# Shaping an antibody interface against an RNA-binding domain

The target is the DRBM domain of bovine interferon-inducible double-stranded RNA-dependent protein kinase activator A: TPIQVLHEYGMKTKNIPVYECERSDVQIHVPTFTFRVTVGDITCTGEGTSKKLAKHRAAEAAINILKA

The starting binder is an antibody Fv: VH: EVQLVESGGGLVQPGGSLRLSCAASGFTLRRHDMNWVRQAPGKGLEWVGEIMNERNRSTTHYAESVKGRFTISRDDSKNSLYLQMNSLKTEDTAVYYCAREADYYYDDYYDDSGFDPWGQGTTVTVSS VL: DIVMTQTPLSLSVTPGQPASISCKSSQSLVHEYGTTYLNWVLQKPGQSPQRLIYELSNRASGVPDRFSGSGSGTDFTLKISRVEAEDVGVYYCMQDMQTPTFGQGTKLEIK

Computed backbone of the complex, before any changes:
């Protein structure tokens, strides 16, 4: 999974990923969570209907930057 | 060990109020997302609401059936979770459980989910 | 909300025989990264609920390997390969893809 891949990268580089919830919007028809992940100098966000999905999307965005 | 103990249940009239407590031991409660789940007599489980951990500003979310009437809070000095129930209805009659969300934001390895542990429950009866 | 529907609602099994419980969700519980947000919870008589299976097929700590979970996006099964007396109780499926919701429960009894 993206979270596991990013965690392994962070362990090797001593930049453990940190996830923070930026938004939790429950007054709309479908709950939406936005998480920000910070790993080293990289910061990415992800959005989803669950906390875990938002974290997965944030991690994937960070992985995509690292692959470039 | 890791344990949750609810208290504060009792008999209350419709329209009344009651505050439930959930005491945590064996872990630091403010570091976890915490949930309330209830079970009406002879019925299944129904999620009531949650409070997110302190890093996520202790944001709360509620089931539609209780929104506006119930409030979840936390007292870090007592390592305790609370459910304030106002404008109680007979359909709120249930055993109320607190439960820890298995996903740990501070040391999160992503690999757990669901609720673990669950408390022992406290009974709320709303009746005339 | 995602509706969880369990069948059967009651099951009576001879000790040593297999048991199977079905759970269907009104929406897919699989997201784009392959994780399935389906859990199984057991409530033994007179006890509070306890986590049994999480993320479709992972057994919680201390759960015997005779319990297994499987399924696809909306159709899920809990299997007990050989039922023992200690397995009696009510089994709930639960999704946490979004706002948590539970199936109605399946009561397992020994014949």
């Amino acid at each position: 999974t993206p979270i596991q891949v990013l965690h392994e990268y962070g362990m090797k580089t001593k930049n453990i990923p940190v996830y923070e919830c930026e938004r939790s919007d429950v007054q709309i028809h479908v709950p939406t969570f936005t998480f920000r992940v910070t790993v080293g100098d990289i910061t990415c966000t992800g959005e989803g209907t669950s906390k875990k999905l938002a974290k997965h999307r944030a991690a994937e965005a960070a992985i995509n930057i690292l692959k470039a | 060990e890791v344990q949750l103990v609810e208290s504060g249940g009792g008999l209350v009239q419709p329209g009344g109020s009651l505050r439930l407590s959930c005491a945590a031991s064996g872990f630091t409660l403010r570091r976890h997302d915490m949930n309330w789940v209830r079970q009406a007599p002879g019925k299944g489980l129904e999620w009531v609401g949650e409070i997110m951990n302190e890093r996520n500003r202790s944001t709360t979310h509620y089931a539609e059936s209780v929104k506006g009437r119930f409030t979840i809070s936390r007292d870090d000095s007592k390592n305790s979770l609370y459910l304030q129930m106002n404008s109680l209805k007979t359909e709120d009659t249930a055993v109320y459980y607190c439960a820890r969300e298995a996903d740990y934001y501070y040391d999160d390895y992503y690999d757990d989910s669901g609720f673990d542990p669950w408390g022992q429950g406290t009974t709320v009866t709303v009746s005339s | 909300d995602i509706v969880m529907t369990q069948t059967p609602l009651s099951l009576s099994v001879t000790p040593g025989q297999p048991a199977s419980i079905s759970c269907k969700s009104s929406q897919s519980l699989v997201h784009e990264y392959g994780t399935t947000y389906l859990n199984w919870v057991l409530q033994k008589p007179g006890q509070s609920p306890q986590r049994l299976i999480y993320e479709l097929s992972n057994r919680a700590s201390g759960v015997p390997d005779r319990f297994s979970g499987s399924g696809s996006g909306t159709d899920f099964t809990l299997k007990i390969s050989r039922v023992e007396a200690e397995d009696v109780g009510v089994y709930y499926c639960m999704q946490d893809m979004q706002t948590p919701t539970f199936g109605q429960g399946t009561k397992l009894e020994i014949k």

Binder residues are marked HC (heavy chain) or LC (light chain) and numbered sequentially along each chain; unmarked residues belong to the target. Nothing here was measured: both the structures and the effects on binding are computed.

The site combines a basic helix, carrying Lys51, Lys52, Lys55 and Arg57, with strands around Cys21 and a second helix bearing His7. Acidic antibody side chains pair with all four basic residues.

## The heavy chain at the lysines and strands

What happens with tryptophan in place of HC Asp33, which forms a salt bridge with Lys51?

Prediction: Binding is weaker than for the starting design, which remains the running best. No reliable pose emerges, but trading a charge partner of Lys51 for a bulky ring is a plausible cause.

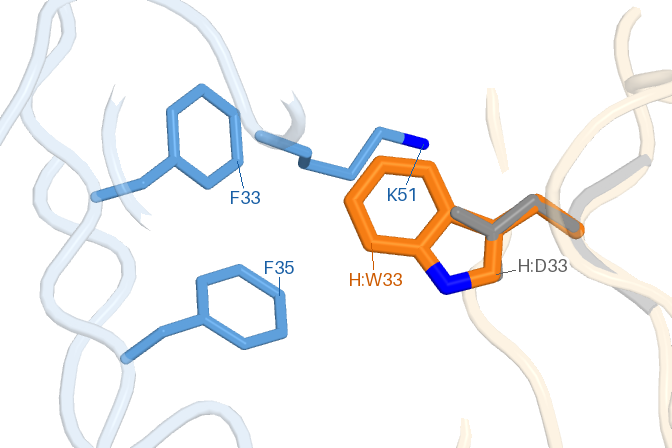
Tryptophan in place of HC Asp33, overlaid on the earlier pose, with the old side chain gray, the new one orange and target Phe33, Phe35 and Lys51 blue. Only one of the repeated predictions is pictured each time, with dashes for its possible hydrogen bonds; the text counts only contacts that most of the models share.

HC Asn56 rests against Cys21 and hydrogen-bonds to its backbone, while LC Met97 makes a backbone hydrogen bond to Ser50. What about aspartate in place of HC Asn56 and alanine in place of LC Met97?

Prediction: Affinity rises sharply, and this mutant becomes the running best. HC Asp56 keeps the Cys21 contacts, LC Ala97 bonds to Thr49 instead, and HC Tyr104 gains Ile3 and His7. Extra negative charge may suit this basic site, though neither mutation can be credited alone.

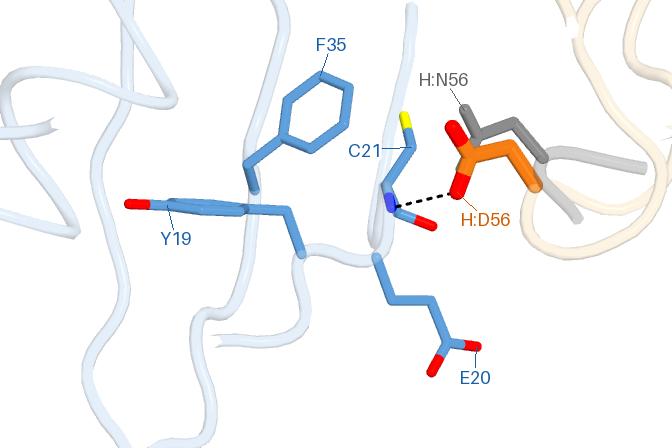
Aspartate in place of HC Asn56, beside target Tyr19, Glu20, Cys21 and Phe35.

HC Arg55 lies against Val18 and Glu20. What does tyrosine in place of HC Arg55 do?

Prediction: The mutation is strongly deleterious. The complex cannot be modelled with confidence; perhaps a flexible, positive side chain suits the surroundings of Glu20 better than a rigid ring.

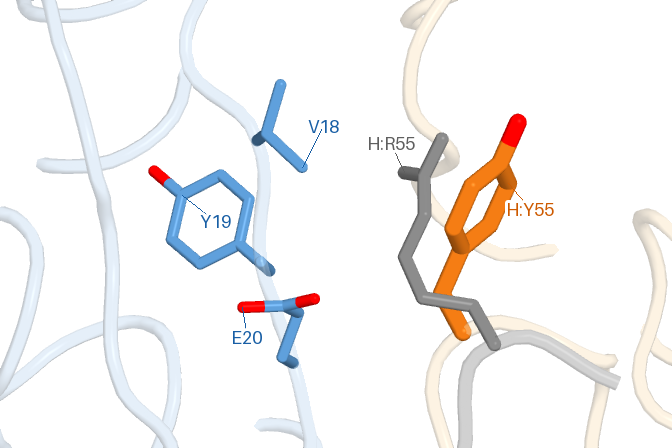
Tyrosine in place of HC Arg55, with target Val18, Tyr19 and Glu20.

How does the antibody fare with tyrosine in place of HC Asp103, the salt-bridge partner of Lys55?

Prediction: Binding is stronger, and the mutation joins the running best. The ring lies against Lys52 and Lys55, HC Tyr105 takes over Ile3 and His7 from HC Tyr104, and HC Asp56 reaches Phe35. Packing along the lysines' hydrocarbon stems, with these adjustments, seems to outweigh the lost charge pair.

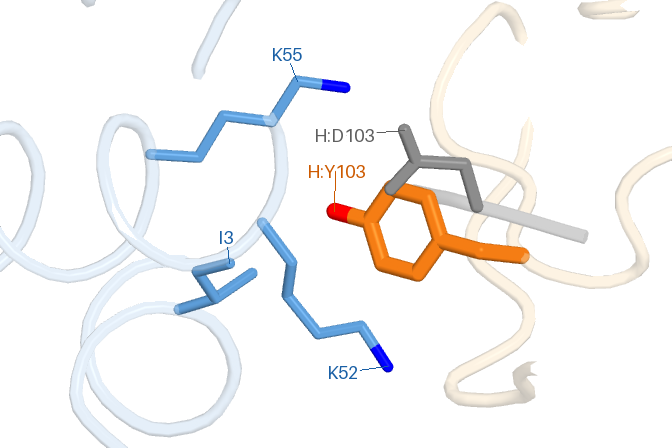
Tyrosine in place of HC Asp103, near target Ile3, Lys52 and Lys55.

HC Met52 contacts Cys21 and Lys51. What follows from tryptophan in place of HC Met52?

Prediction: Affinity falls steeply. The ring also touches Phe33 and Phe35, but Lys51 exchanges HC Glu50 for HC Asp56 as a partner, and HC Arg55 leaves Val18 and Glu20. The added bulk probably displaces useful neighbours.

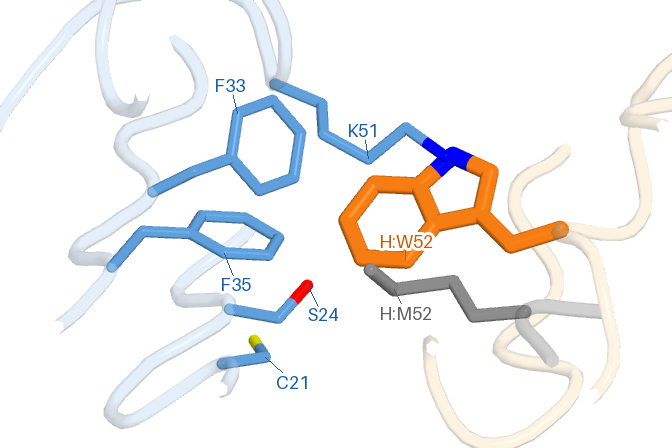
Tryptophan in place of HC Met52, among target Cys21, Ser24, Phe33, Phe35 and Lys51.

## Loops spanning the strands and helices

What if histidine in place of HC Arg55, beside Val18 and Glu20, accompanies arginine in place of LC Tyr37, which leans on Lys52?

Prediction: Binding is much weaker. With no dependable pose, the cause is uncertain: histidine may lack the reach and charge for the strand, or the new arginine may repel Lys52.

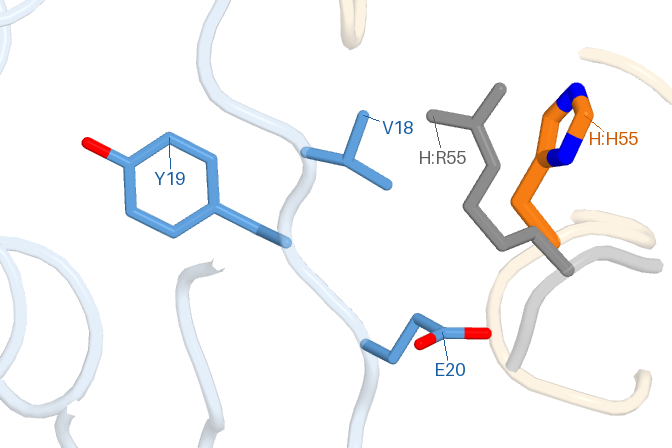
Histidine in place of HC Arg55, overlaid on the earlier pose with target Val18, Tyr19 and Glu20.

HC Tyr105 covers Ile3, His7 and Tyr19 and hydrogen-bonds to His7. What is the effect of arginine in place of HC Tyr105?

Prediction: Affinity falls. Arginine finds no lasting contact, and HC Asp112 loses its backbone hydrogen bond to Lys52. This partly nonpolar patch appears to prefer an aromatic ring to a charge.

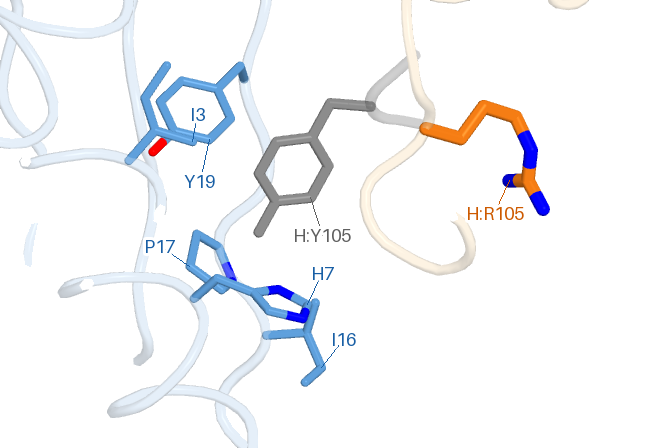
Arginine in place of HC Tyr105, with target Ile3, His7, Ile16, Pro17 and Tyr19.

HC Arg57 hydrogen-bonds to the Cys21 backbone, and LC Tyr37 touches Lys52. How about phenylalanine in place of HC Arg57 with asparagine in place of LC Tyr37?

Prediction: The pair is deleterious. The pose shifts, HC Phe57 meets Arg23, LC Asn37 has no steady partner, and HC Glu50 loses Lys51. Each mutation removes a contact, so either could be responsible.

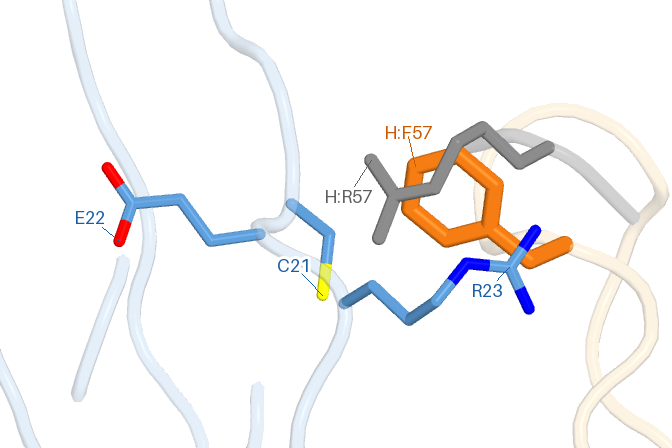
Phenylalanine in place of HC Arg57, beside target Cys21, Glu22 and Arg23.

HC Asp56 meets Cys21 and Phe35, and HC Tyr103 meets Lys52 and Lys55. What comes of asparagine in place of HC Asp56 plus glutamine in place of HC Tyr103?

Prediction: There is a large fall in affinity. Asparagine holds Cys21 but not Phe35, glutamine makes no stable contact, and HC Tyr105 lets go of Ile3 and His7. Both the missing charge and the missing ring may matter.

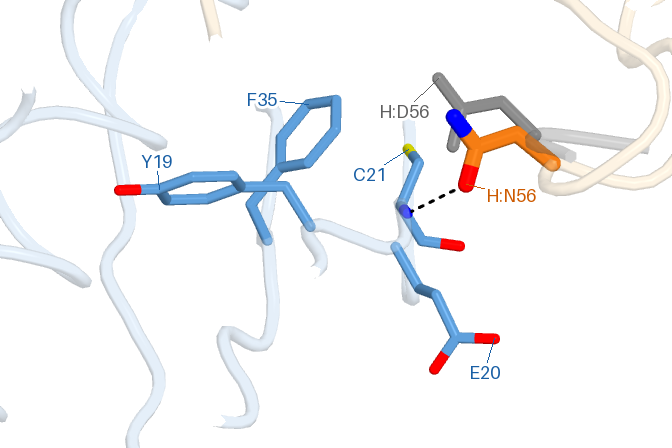
Asparagine in place of HC Asp56, with target Tyr19, Glu20, Cys21 and Phe35.

HC Ser113 only grazes Lys52. What changes with tyrosine in place of HC Ser113?

Prediction: Binding becomes far weaker. The new ring settles on Lys52, but HC Tyr103 loses that lysine, and HC Tyr105 loses Ile3 and its hydrogen bond to His7. Crowding within the loop is the likely cost.

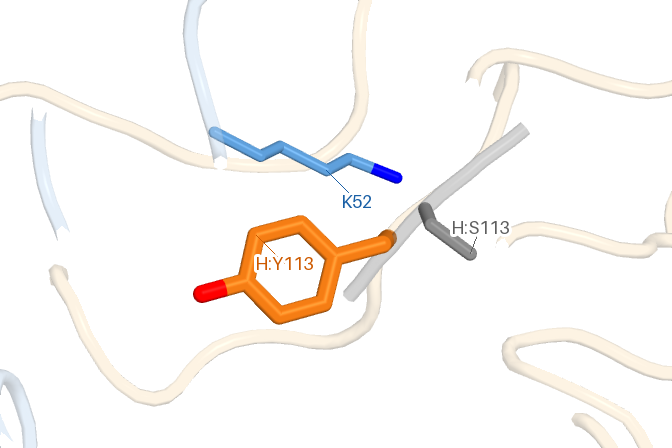
Tyrosine in place of HC Ser113, next to target Lys52.

HC Asp56 contacts Cys21 and Phe35, while LC Glu55 pairs with Lys52. What about lysine in place of HC Asp56 and aspartate in place of LC Glu55?

Prediction: Together they are highly deleterious. LC Asp55 keeps the salt bridge, but HC Lys56 has no settled contact, and in the shifted pose HC Met52 and HC Arg57 lose Cys21. Charge reversal near a basic site is a reasonable suspect, though it is not tested alone.

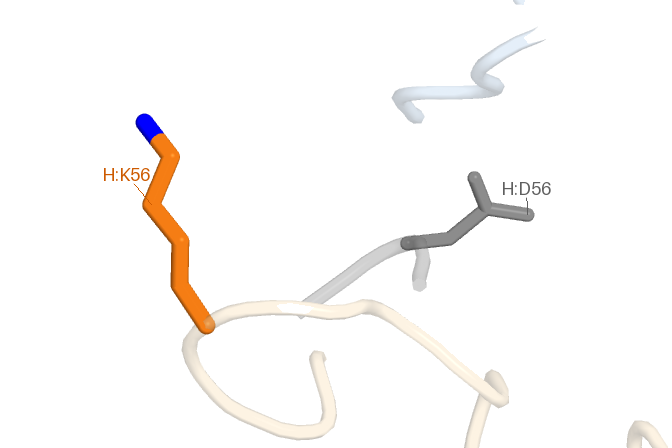
Lysine in place of HC Asp56, with the old binder overlaid on the new pose.

HC Tyr109 sits against Ile3, Gln4 and His7. How does leucine in place of HC Tyr109 compare?

Prediction: The mutation is neutral and is not kept. Leucine covers the same residues, and HC Asp111 gains a hydrogen bond to Gln4. Nonpolar bulk seems sufficient here.

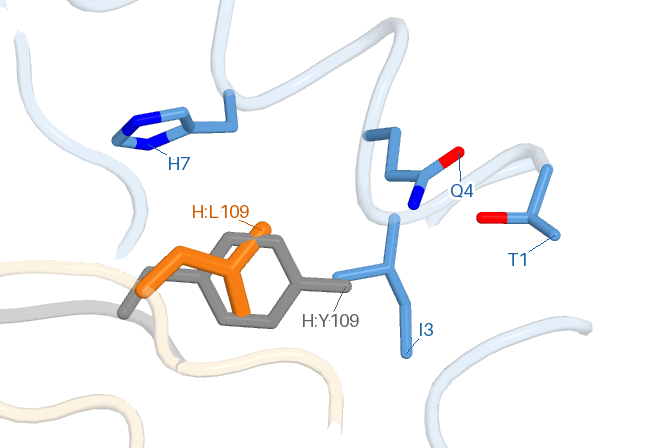
Leucine in place of HC Tyr109, near target Thr1, Ile3, Gln4 and His7.

## The light-chain rim

LC Thr35 just brushes His56, as LC Thr99 does Pro31. What results from aspartate in place of LC Thr35 with leucine in place of LC Thr99?

Prediction: Affinity is about unchanged, so the running best stands. Aspartate hydrogen-bonds to His56 and leucine meets Val26 and Pro31, while LC Ala97 loses its bond to Thr49. Gains and losses may cancel.

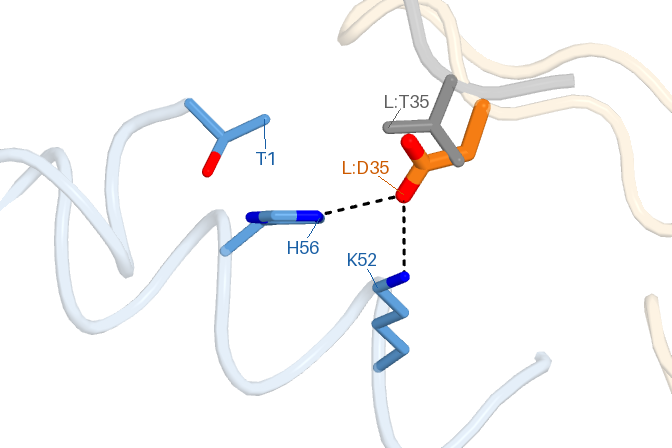
Aspartate in place of LC Thr35, with target Thr1, Lys52 and His56.

What does isoleucine in place of LC Thr99, at the fringe of Pro31, do by itself?

Prediction: Binding stays much the same, and threonine is retained. Isoleucine reaches Val26 and Pro31 as leucine did, suggesting that extra packing here is worth little.

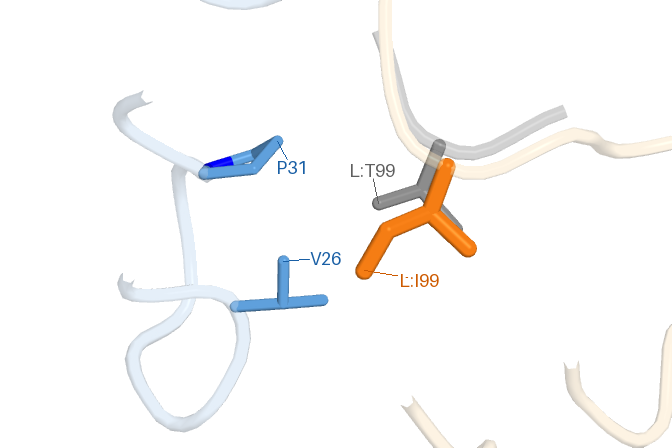
Isoleucine in place of LC Thr99, beside target Val26 and Pro31.

What happens with glutamate in place of LC Thr35, which scarcely reaches His56?

Prediction: The mutation is beneficial, giving a new running best. Glutamate touches Thr1, hydrogen-bonds to His56 and forms a salt bridge with Lys52, although HC Asp112 loses its backbone bond to that lysine. Its extra methylene probably allows the charge pairing that aspartate did not make.

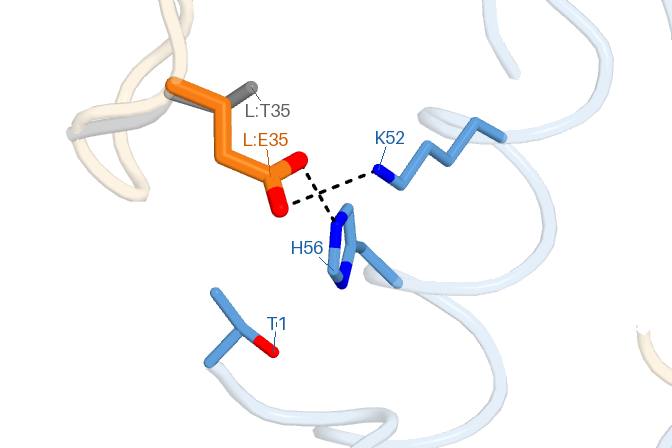
Glutamate in place of LC Thr35, with target Thr1, Lys52 and His56.

## The whole interface

The best design overall carries HC Asp56, HC Tyr103, LC Glu35 and LC Ala97: VH: EVQLVESGGGLVQPGGSLRLSCAASGFTLRRHDMNWVRQAPGKGLEWVGEIMNERDRSTTHYAESVKGRFTISRDDSKNSLYLQMNSLKTEDTAVYYCAREAYYYYDDYYDDSGFDPWGQGTTVTVSS VL: DIVMTQTPLSLSVTPGQPASISCKSSQSLVHEYGETYLNWVLQKPGQSPQRLIYELSNRASGVPDRFSGSGSGTDFTLKISRVEAEDVGVYYCMQDAQTPTFGQGTKLEIK

Its predicted binding is far stronger than the starting design's, and its interface is modelled with moderate confidence.

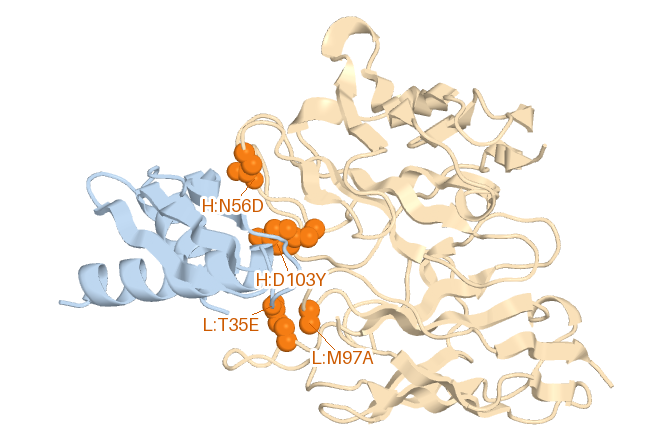
The final complex, with the target pale blue, the binder pale orange and side chains that differ from the start as orange spheres.

The predictions favor acids around the basic helix: HC Asp33, HC Glu50 and HC Glu101 at Lys51, LC Glu35 and HC Asp111 at Lys52, and LC Glu32 at Arg57. They also favor aromatic packing, with HC Tyr103 and LC Tyr37 on Lys52 and HC Tyr105 on Ile3 and His7. Along the strands, they favor flexible HC Met52 and HC Arg55, and probably an acid at HC 56, a position only ever changed alongside another.

HC 109 tolerates leucine, and LC 99 tolerates isoleucine, without predicted gain. The changes to avoid are large rings at HC 33, HC 52, HC 55 and HC 113, and probably new positive charges facing the site. An added contact is unlikely to help when it dislodges its neighbours.